Q: What is the target?

A: It is a protein from Candidatus Levybacteria, annotated as containing a type I restriction enzyme R protein N-terminal domain. The sequence used may be just one domain of it.

Q: These are the sequences of the target and the starting 94-residue minibinder.

Target: MTSREITREGPTDITDIQGIAEQQFFLLLKAKLPQRTTVDYESQIFRSSNGGGRIEATVPDFIITKPNGVKIAIEITTENQNGTDPKEKQKRVMRTVAPELRYVVLYRENLMAIQRRHPEFNFFNGKKIKK

Starting binder: SAREKFLKKLEKKLSENFPKDHPVMKEFREKLPPASAKDFFSVAAKLFALMRKKGGGMSADELFDFFFGGDDDDDEPFNFELYFAVSDVYFENQ

Folding the sequences together gives this model.
Amino acid sequence: MTSREITREGPTDITDIQGIAEQQFFLLLKAKLPQRTTVDYESQIFRSSNGGGRIEATVPDFIITKPNGVKIAIEITTENQNGTDPKEKQKRVMRTVAPELRYVVLYRENLMAIQRRHPEFNFFNGKKIKK
Amino acid sequence: SAREKFLKKLEKKLSENFPKDHPVMKEFREKLPPASAKDFFSVAAKLFALMRKKGGGMSADELFDFFFGGDDDDDEPFNFELYFAVSDVYFENQ
Repeated sequence: MTSREITREGPTDITDIQGIAEQQFFLLLKAKLPQRTTVDYESQIFRSSNGGGRIEATVPDFIITKPNGVKIAIEITTENQNGTDPKEKQKRVMRTVAPELRYVVLYRENLMAIQRRHPEFNFFNGKKIKK
Repeated sequence: SAREKFLKKLEKKLSENFPKDHPVMKEFREKLPPASAKDFFSVAAKLFALMRKKGGGMSADELFDFFFGGDDDDDEPFNFELYFAVSDVYFENQ
């Protein structure tokens, strides 16, 4: 059994974003994506249950929506993709619930590469933006 | 590699818009570095800027779709990294 539920509505307020890396990535997306593309923070929850009755769920950090309705879900982390993938559960849920939805995971090394070219963003040592 | 896949996709896109002897095609062959080059992102971004100047440019939506419209999901982090580098140069105000 699978479900997809809207968990937030309306324009994303950056002060609602819980993590420094996530706030900085939101700023990057708003600065670099095409003008009519929307970026929604933690806007949907994806749930699946396995044969044992265990429910697994994930809320992607961002969902990007183009004017034509095409969506990309994005998950970021400041952890490495070493040995044990810290996002394996989230990948599994997304493959099960929404196999047609692109689900992109950006790990520490990806954020470091972006920051090297775009030093105005600080995913690791910045200050959280508050009201 | 992600860079080699990208170069093939770019070559196809350029070939669809320009004949083989066009200056953009010459620039692609002469200046775009091997996939291993340290300046790969910078050179690629400049090539997209040249393509826009020569009348073969993509709209903002088309550029986004070029990077994210295919079925190759094992390179999507690389595509975001490169897209951010390219978009800086491609959408620069004149």

Where is the site?

A: On the target, it spans strand residues such as Ile64, Ile72, Ile74 and Val104, and helix residues such as Phe25, Leu28 and Ile114. The target's Lys32, Lys66, Arg102 and Arg117 add positive charge. The binder meets it mainly with helices 4 and 5. All structures and binding effects here are predictions from modelled interfaces, not measurements. Residues are the binder's unless assigned to the target.

Q: What happens in the first trial, with p.Phe64Trp, p.Asp88Ser and p.Tyr90Leu?

A: Predicted affinity decreases sharply, so the starting design stays. Phe64 in helix 4 lies against target Leu33, Pro34, Lys66 and Ile72, Asp88 forms a salt bridge with target Lys32, and Tyr90 has no consistent partner. The variant cannot be placed reliably, so its contacts are unknown.

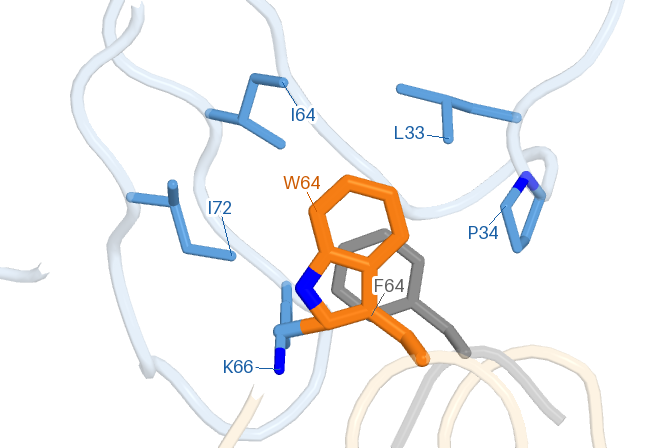
The p.Phe64Trp site near target Leu33, Pro34 and Ile72, with the old side chain gray, the new one orange and target residues blue. Dashes in these pictures mark polar contacts in a single prediction; the text counts only contacts that most of the models share.

Q: What about p.Ser42Ala, p.Glu76Leu and p.Ser87Ala?

A: This variant is predicted to bind better and becomes the best design so far. In helix 5, Leu76 gives up glutamate's salt bridge to target Arg102 but still rests against that residue and target Val104. A nonpolar side chain may suit this strand surface, though the trial does not isolate it. Both alanines are peripheral.

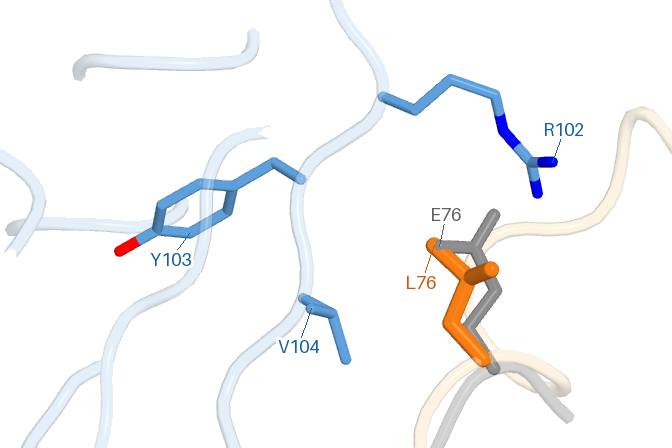
The p.Glu76Leu mutation beside target Arg102, Tyr103 and Val104.

Q: How do p.Phe41Trp, p.Phe64Trp and p.Pro77Leu fare?

A: They bring a large predicted loss and are dropped. Trp41 still meets target Arg117, but Trp64 loses target Pro34, and Leu77 trades target Val104 for Leu106 and Asn110. Phe84 also loses target Phe25, Leu29 and Ile114, suggesting that the added bulk unseats helix 5.

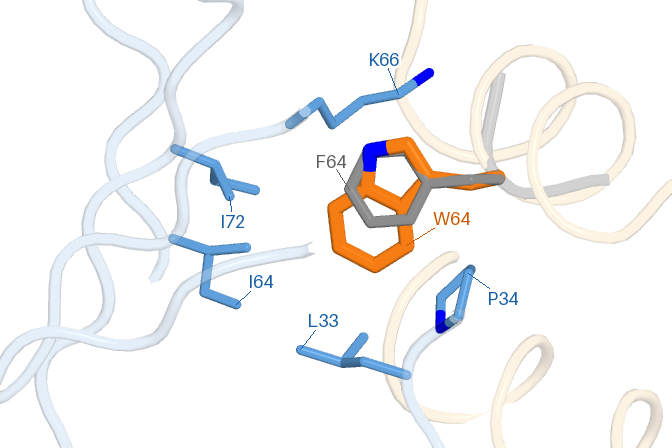
The p.Phe64Trp mutation among target Leu33, Ile64, Lys66 and Ile72.

Q: And p.Phe68Tyr, p.Leu76Phe and p.Phe80Trp?

A: The variant is predicted to bind much worse, with no dependable binding position. Phe68 normally touches target Ile72, Leu76 covers target Val104, and Phe80 sits among target Ile64, Ile72, Ile74 and Val104. Enlarging all three may overcrowd the strands.

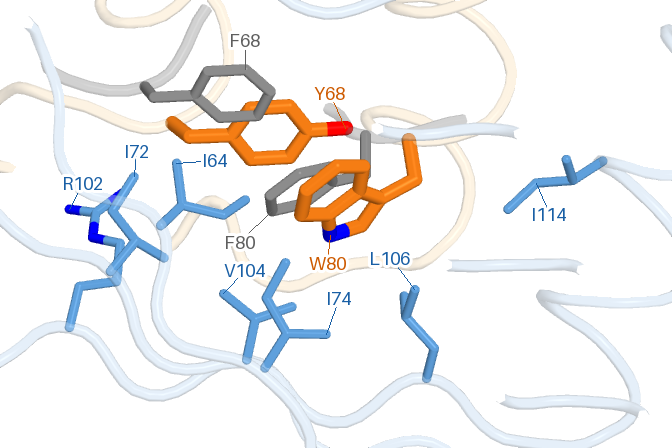
The p.Phe80Trp and p.Phe68Tyr sites near target Ile72, Ile74 and Val104.

Q: What do p.Ala60Arg and p.Asp88Ser do?

A: Predicted affinity increases, and both are carried forward. Arg60 in helix 4 keeps alanine's contact with target Pro34, and its long side chain adds a hydrogen bond to the backbone of target Ala31. Ser88 gives up the salt bridge to target Lys32 and settles against target Arg117 and His118. Either mutation could be responsible.

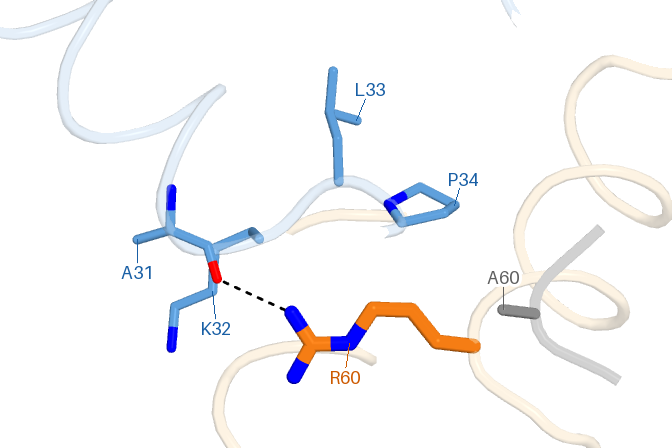
The p.Ala60Arg mutation near target Ala31 and Pro34.

Q: What follows from p.Asp71Val, p.Glu81Val and p.Tyr90Leu?

A: A large predicted loss follows, and the best design so far stands. Valine cannot make Glu81's hydrogen bond to target Asn110, while loop residues Asp71 and Tyr90 have no regular contacts to lose. The variant's placement is too uncertain to show a cause.

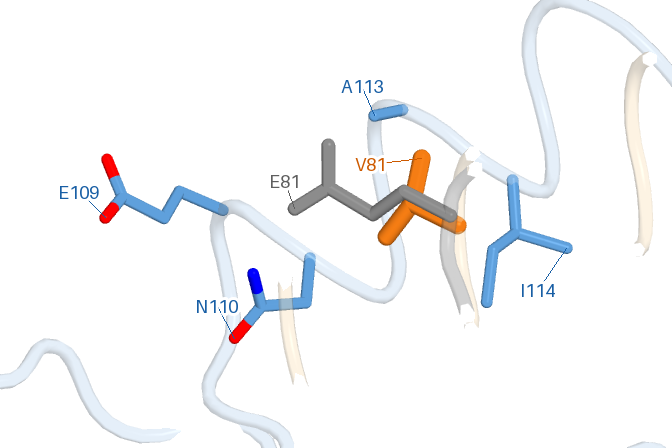
The p.Glu81Val site near target Asn110, Ala113 and Ile114.

Q: How about p.Asp61Gln, p.Pro77Ile and p.Ala85His?

A: This set is predicted to bind worse and is not kept. Neutral Gln61 loses aspartate's salt bridges to target Arg36 and Lys66, gaining a hydrogen bond to target Thr37. Ile77 moves off target Val104, while His85 stays against target Arg117. Two polar links to target Arg102 also vanish, so weaker pairing with the target's positive residues may contribute.

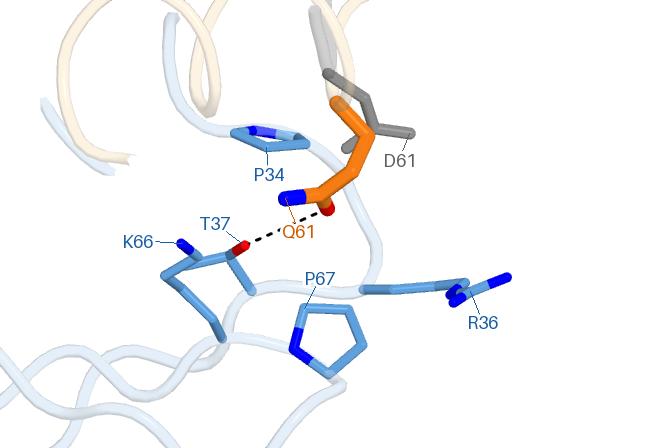
The p.Asp61Gln mutation near target Arg36, Thr37 and Lys66.

Q: What is the result of p.Phe80Ile, p.Glu81Leu and p.Tyr83Leu?

A: Predicted affinity decreases steeply, and no trustworthy complex emerges. Isoleucine lacks the broad ring that Phe80 lays on the target's strands. Leucine cannot reproduce Glu81's hydrogen bond to target Asn110 or Tyr83's to the backbone of target Lys32. Any of these could matter.

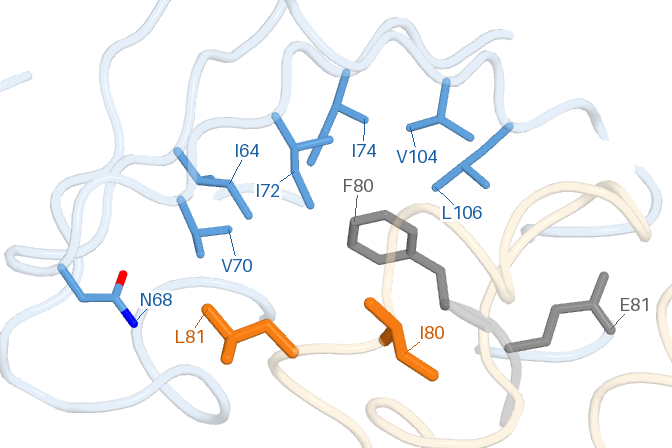
The p.Glu81Leu and p.Phe80Ile variant laid onto the earlier design's pose, near target Ile72, Ile74 and Val104.

Q: And p.Phe68Pro, p.Pro77Phe and p.Phe80Trp?

A: The predicted loss is large, and the binder's position is unresolved. Proline removes Phe68's ring from target Ile72 and may distort helix 4, whose backbone hydrogen-bonds to target Arg102. Phe77 and Trp80 both add bulk where the original residues meet target Val104.

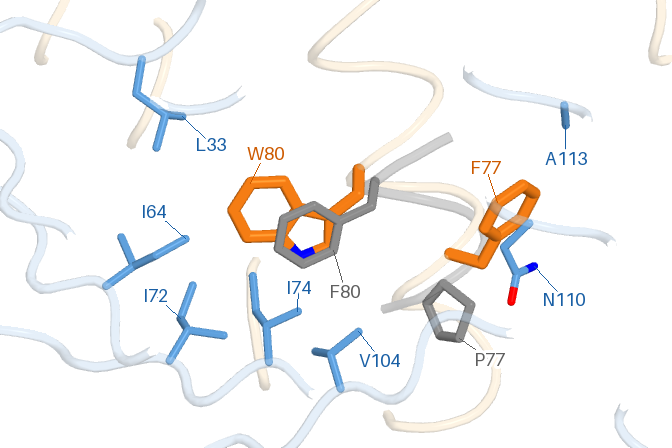
The p.Phe80Trp and p.Pro77Phe sites near target Ile74, Val104 and Asn110.

Q: What comes of p.Ala42Glu, p.Gly69Lys and p.Phe84Trp?

A: They are predicted to bind far worse and are discarded. Glu42 finds no lasting partner, and Lys69 only grazes target Val70 and the like-charged Arg102. Trp84 keeps target Leu28, Lys32 and Ile114 and gains Leu29, but loses Phe25. These modest shifts do not clearly explain so large a drop.

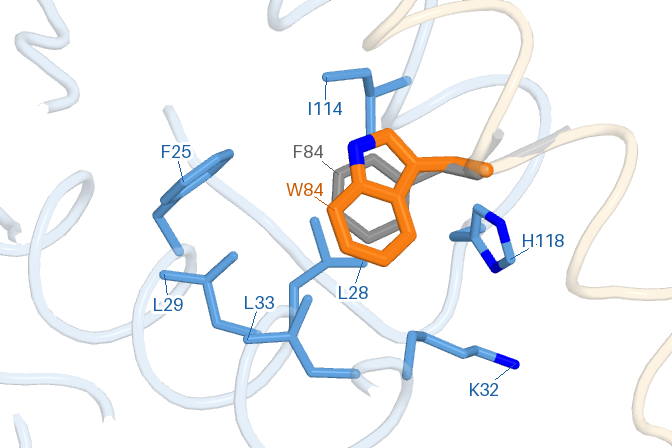
The p.Phe84Trp mutation among target Phe25, Leu28, Leu29 and Ile114.

Q: What about p.Leu76Asp, p.Tyr83Phe and p.Phe84Trp?

A: Predicted affinity decreases greatly, leaving no credible pose. Asp76 replaces the nonpolar side chain beside target Val104 with a charge, Phe83 lacks the hydroxyl that bonds to target Lys32, and Trp84 enlarges the ring between the target's helices. Their effects cannot be separated.

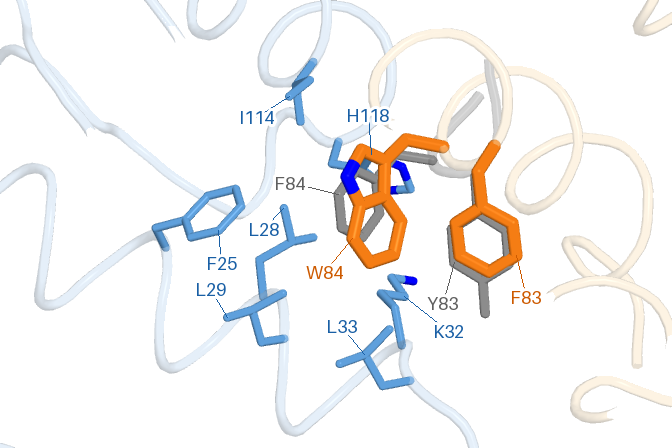
The p.Phe84Trp and p.Tyr83Phe sites near target Leu28, Lys32 and Leu33.

Q: How does the binder respond to p.Glu81Val, p.Phe91Pro and p.Glu92Pro?

A: There is a predicted gain, making this the best design so far. Val81 loses the hydrogen bond to target Asn110 but nestles against that residue and target Ile114. Both prolines brush target Ala31 and Lys32 and may stiffen the binder's tail. Valine at 81 is therefore tolerated here, despite the earlier predicted loss with other mutations.

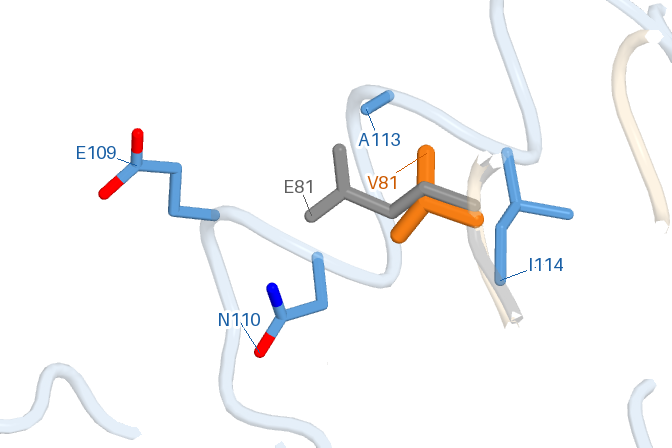
The p.Glu81Val mutation beside target Asn110, Ala113 and Ile114.

Q: What do p.Leu76Arg, p.Phe80Pro and p.Phe84Arg give?

A: They give a severe predicted loss, with no reliable docking. Proline strips Phe80's ring from the target's strands and may kink helix 5. Arg76 adds positive charge near target Arg102, and Arg84 puts a charge where phenylalanine meets target Phe25, Leu28 and Ile114.

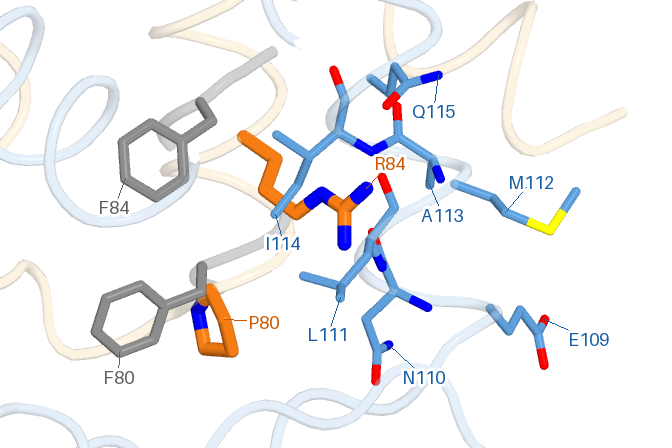
The p.Phe84Arg and p.Phe80Pro variant laid onto the earlier design's pose, near target Asn110, Ala113 and Ile114.

Q: And p.Ala45Ile, p.Tyr90Asp and p.Pro91Arg?

A: The variant is predicted to bind much worse and is set aside. Ile45 in helix 3 makes fuller contact with target Arg117, but Ser88 loses its hold on that residue. Asp90 loses the backbone hydrogen bond that Tyr90 now makes to target Lys32, and Arg91 drifts away too. A loosened tail is one possible cause.

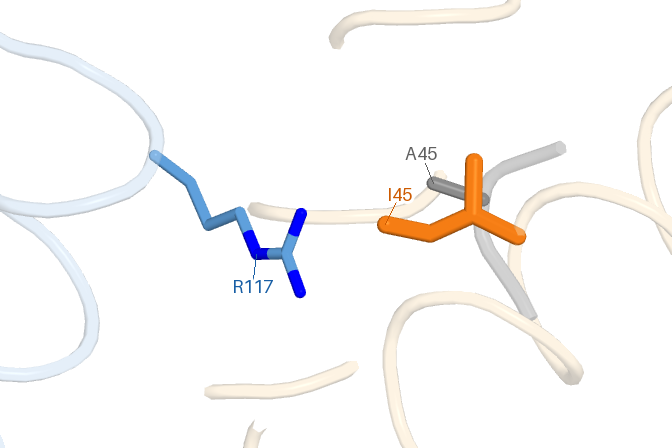
The p.Ala45Ile mutation beside target Arg117.

Q: What happens with p.Asp71Val, p.Val86Ala and p.Tyr90Leu?

A: Predicted affinity increases, and this becomes the best design so far. Val71 gains a backbone hydrogen bond to target Arg102, and Asp73 regains a salt bridge to it, perhaps through a shift in the loop. Leu90 keeps the backbone bond to target Lys32, and position 86 stays clear of the target. All three mutations from the sixth trial are now present, so their effect evidently depends on the surrounding sequence.

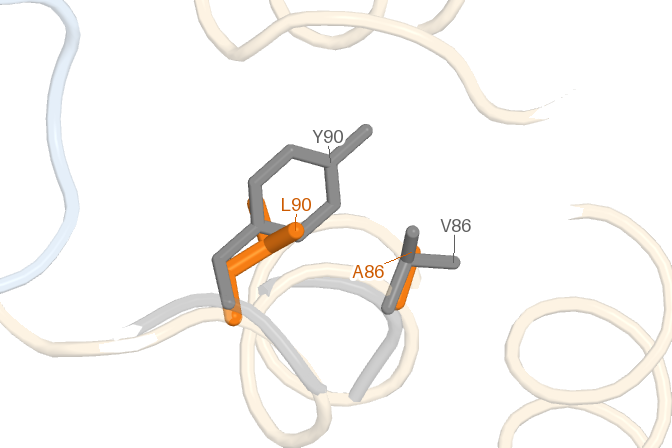
The p.Tyr90Leu and p.Val86Ala mutations, with no target residue close enough to be drawn.

Q: How do p.Phe80Gly and p.Tyr83Leu turn out?

A: The predicted loss is heavy, and the binding position is uncertain. Glycine leaves nothing to cover target Ile72, Ile74, Val104 and Leu106, and tends to destabilize helices. Leu83 removes the ring and hydroxyl that engage target Lys32 and Leu33.

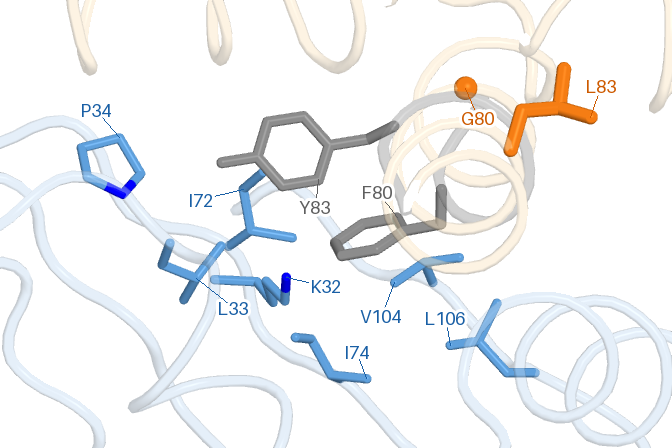
The p.Phe80Gly and p.Tyr83Leu variant laid onto the earlier design's pose, near target Lys32, Ile74 and Val104.

Q: What about p.Phe64Leu and p.Tyr83Thr?

A: This pair is predicted to bind far worse and cannot be placed with confidence. Leucine may underfill Phe64's space among target Leu33, Pro34, Ile64 and Lys66. Threonine has a hydroxyl, but is probably too short to reach the target's Lys32 backbone as Tyr83 does.

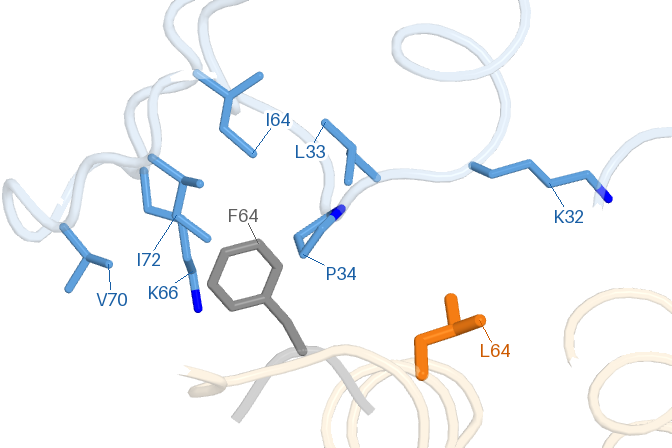
The p.Phe64Leu variant laid onto the earlier design's pose, near target Leu33, Pro34 and Ile64.

Q: And p.Val71Asp with p.Leu76Asp?

A: Predicted affinity decreases markedly, so neither is kept. Asp71 loses the backbone bond to target Arg102, and Asp76 leaves that residue and only skims target Val104. Asp73's salt bridge also disappears. Adding acids near an arginine thus yields no new salt bridge here, and aspartate is probably too short and polar to replace leucine.

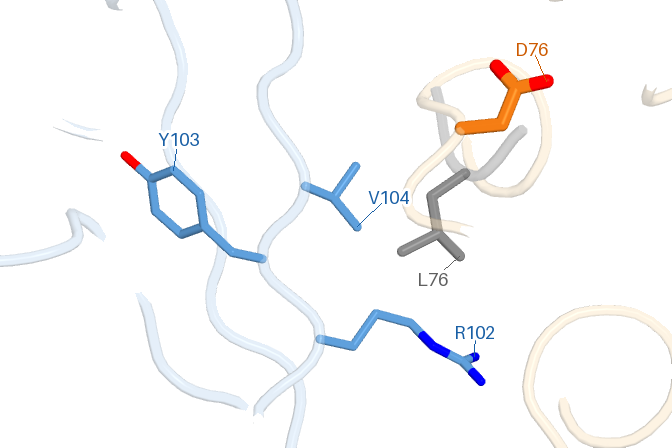
The p.Leu76Asp mutation near target Arg102, Tyr103 and Val104.

Q: Which design is best overall?

A: The one from trial 15, which accumulates the mutations of trials 2, 5, 12 and 15. It is predicted to bind far better than the start, with a confidently modelled interface.

Final binder: SAREKFLKKLEKKLSENFPKDHPVMKEFREKLPPASAKDFFAVAAKLFALMRKKGGGMSRDELFDFFFGGVDDDDLPFNFVLYFAAASVLPPNQ

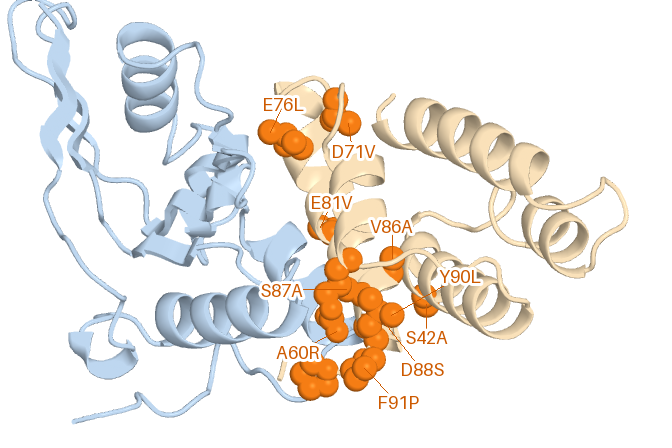
The whole final complex, with the target pale blue, the binder pale orange and side chains that differ from the start as orange spheres.

Q: What does this target want from a binder?

A: The predictions favor an aromatic core: Phe64 by target Leu33 and Pro34, Phe68 and Phe80 on the target's strands, Phe84 between its helices, and Tyr83 bonded to its Lys32 backbone. Every variant altering one of these shows a large predicted loss, though always alongside other mutations.

Around that core, the predictions favor moderate nonpolar side chains, with Leu76 and Pro77 at target Val104 and Val81 at target Ile114. At the rim, they favor Arg60 reaching the target's Ala31 backbone, a small Ser88, and acids that pair with its positive residues: Asp61 and Asp65 with target Lys66, and Asp73 with target Arg102. Backbone bonds from positions 71 and 90 secure the loops.

They disfavor tryptophan or smaller residues in the aromatic core, extra bulk at 77, and charge at 76 or 84. Because the mutations come in groups, these preferences remain inferences about individual positions.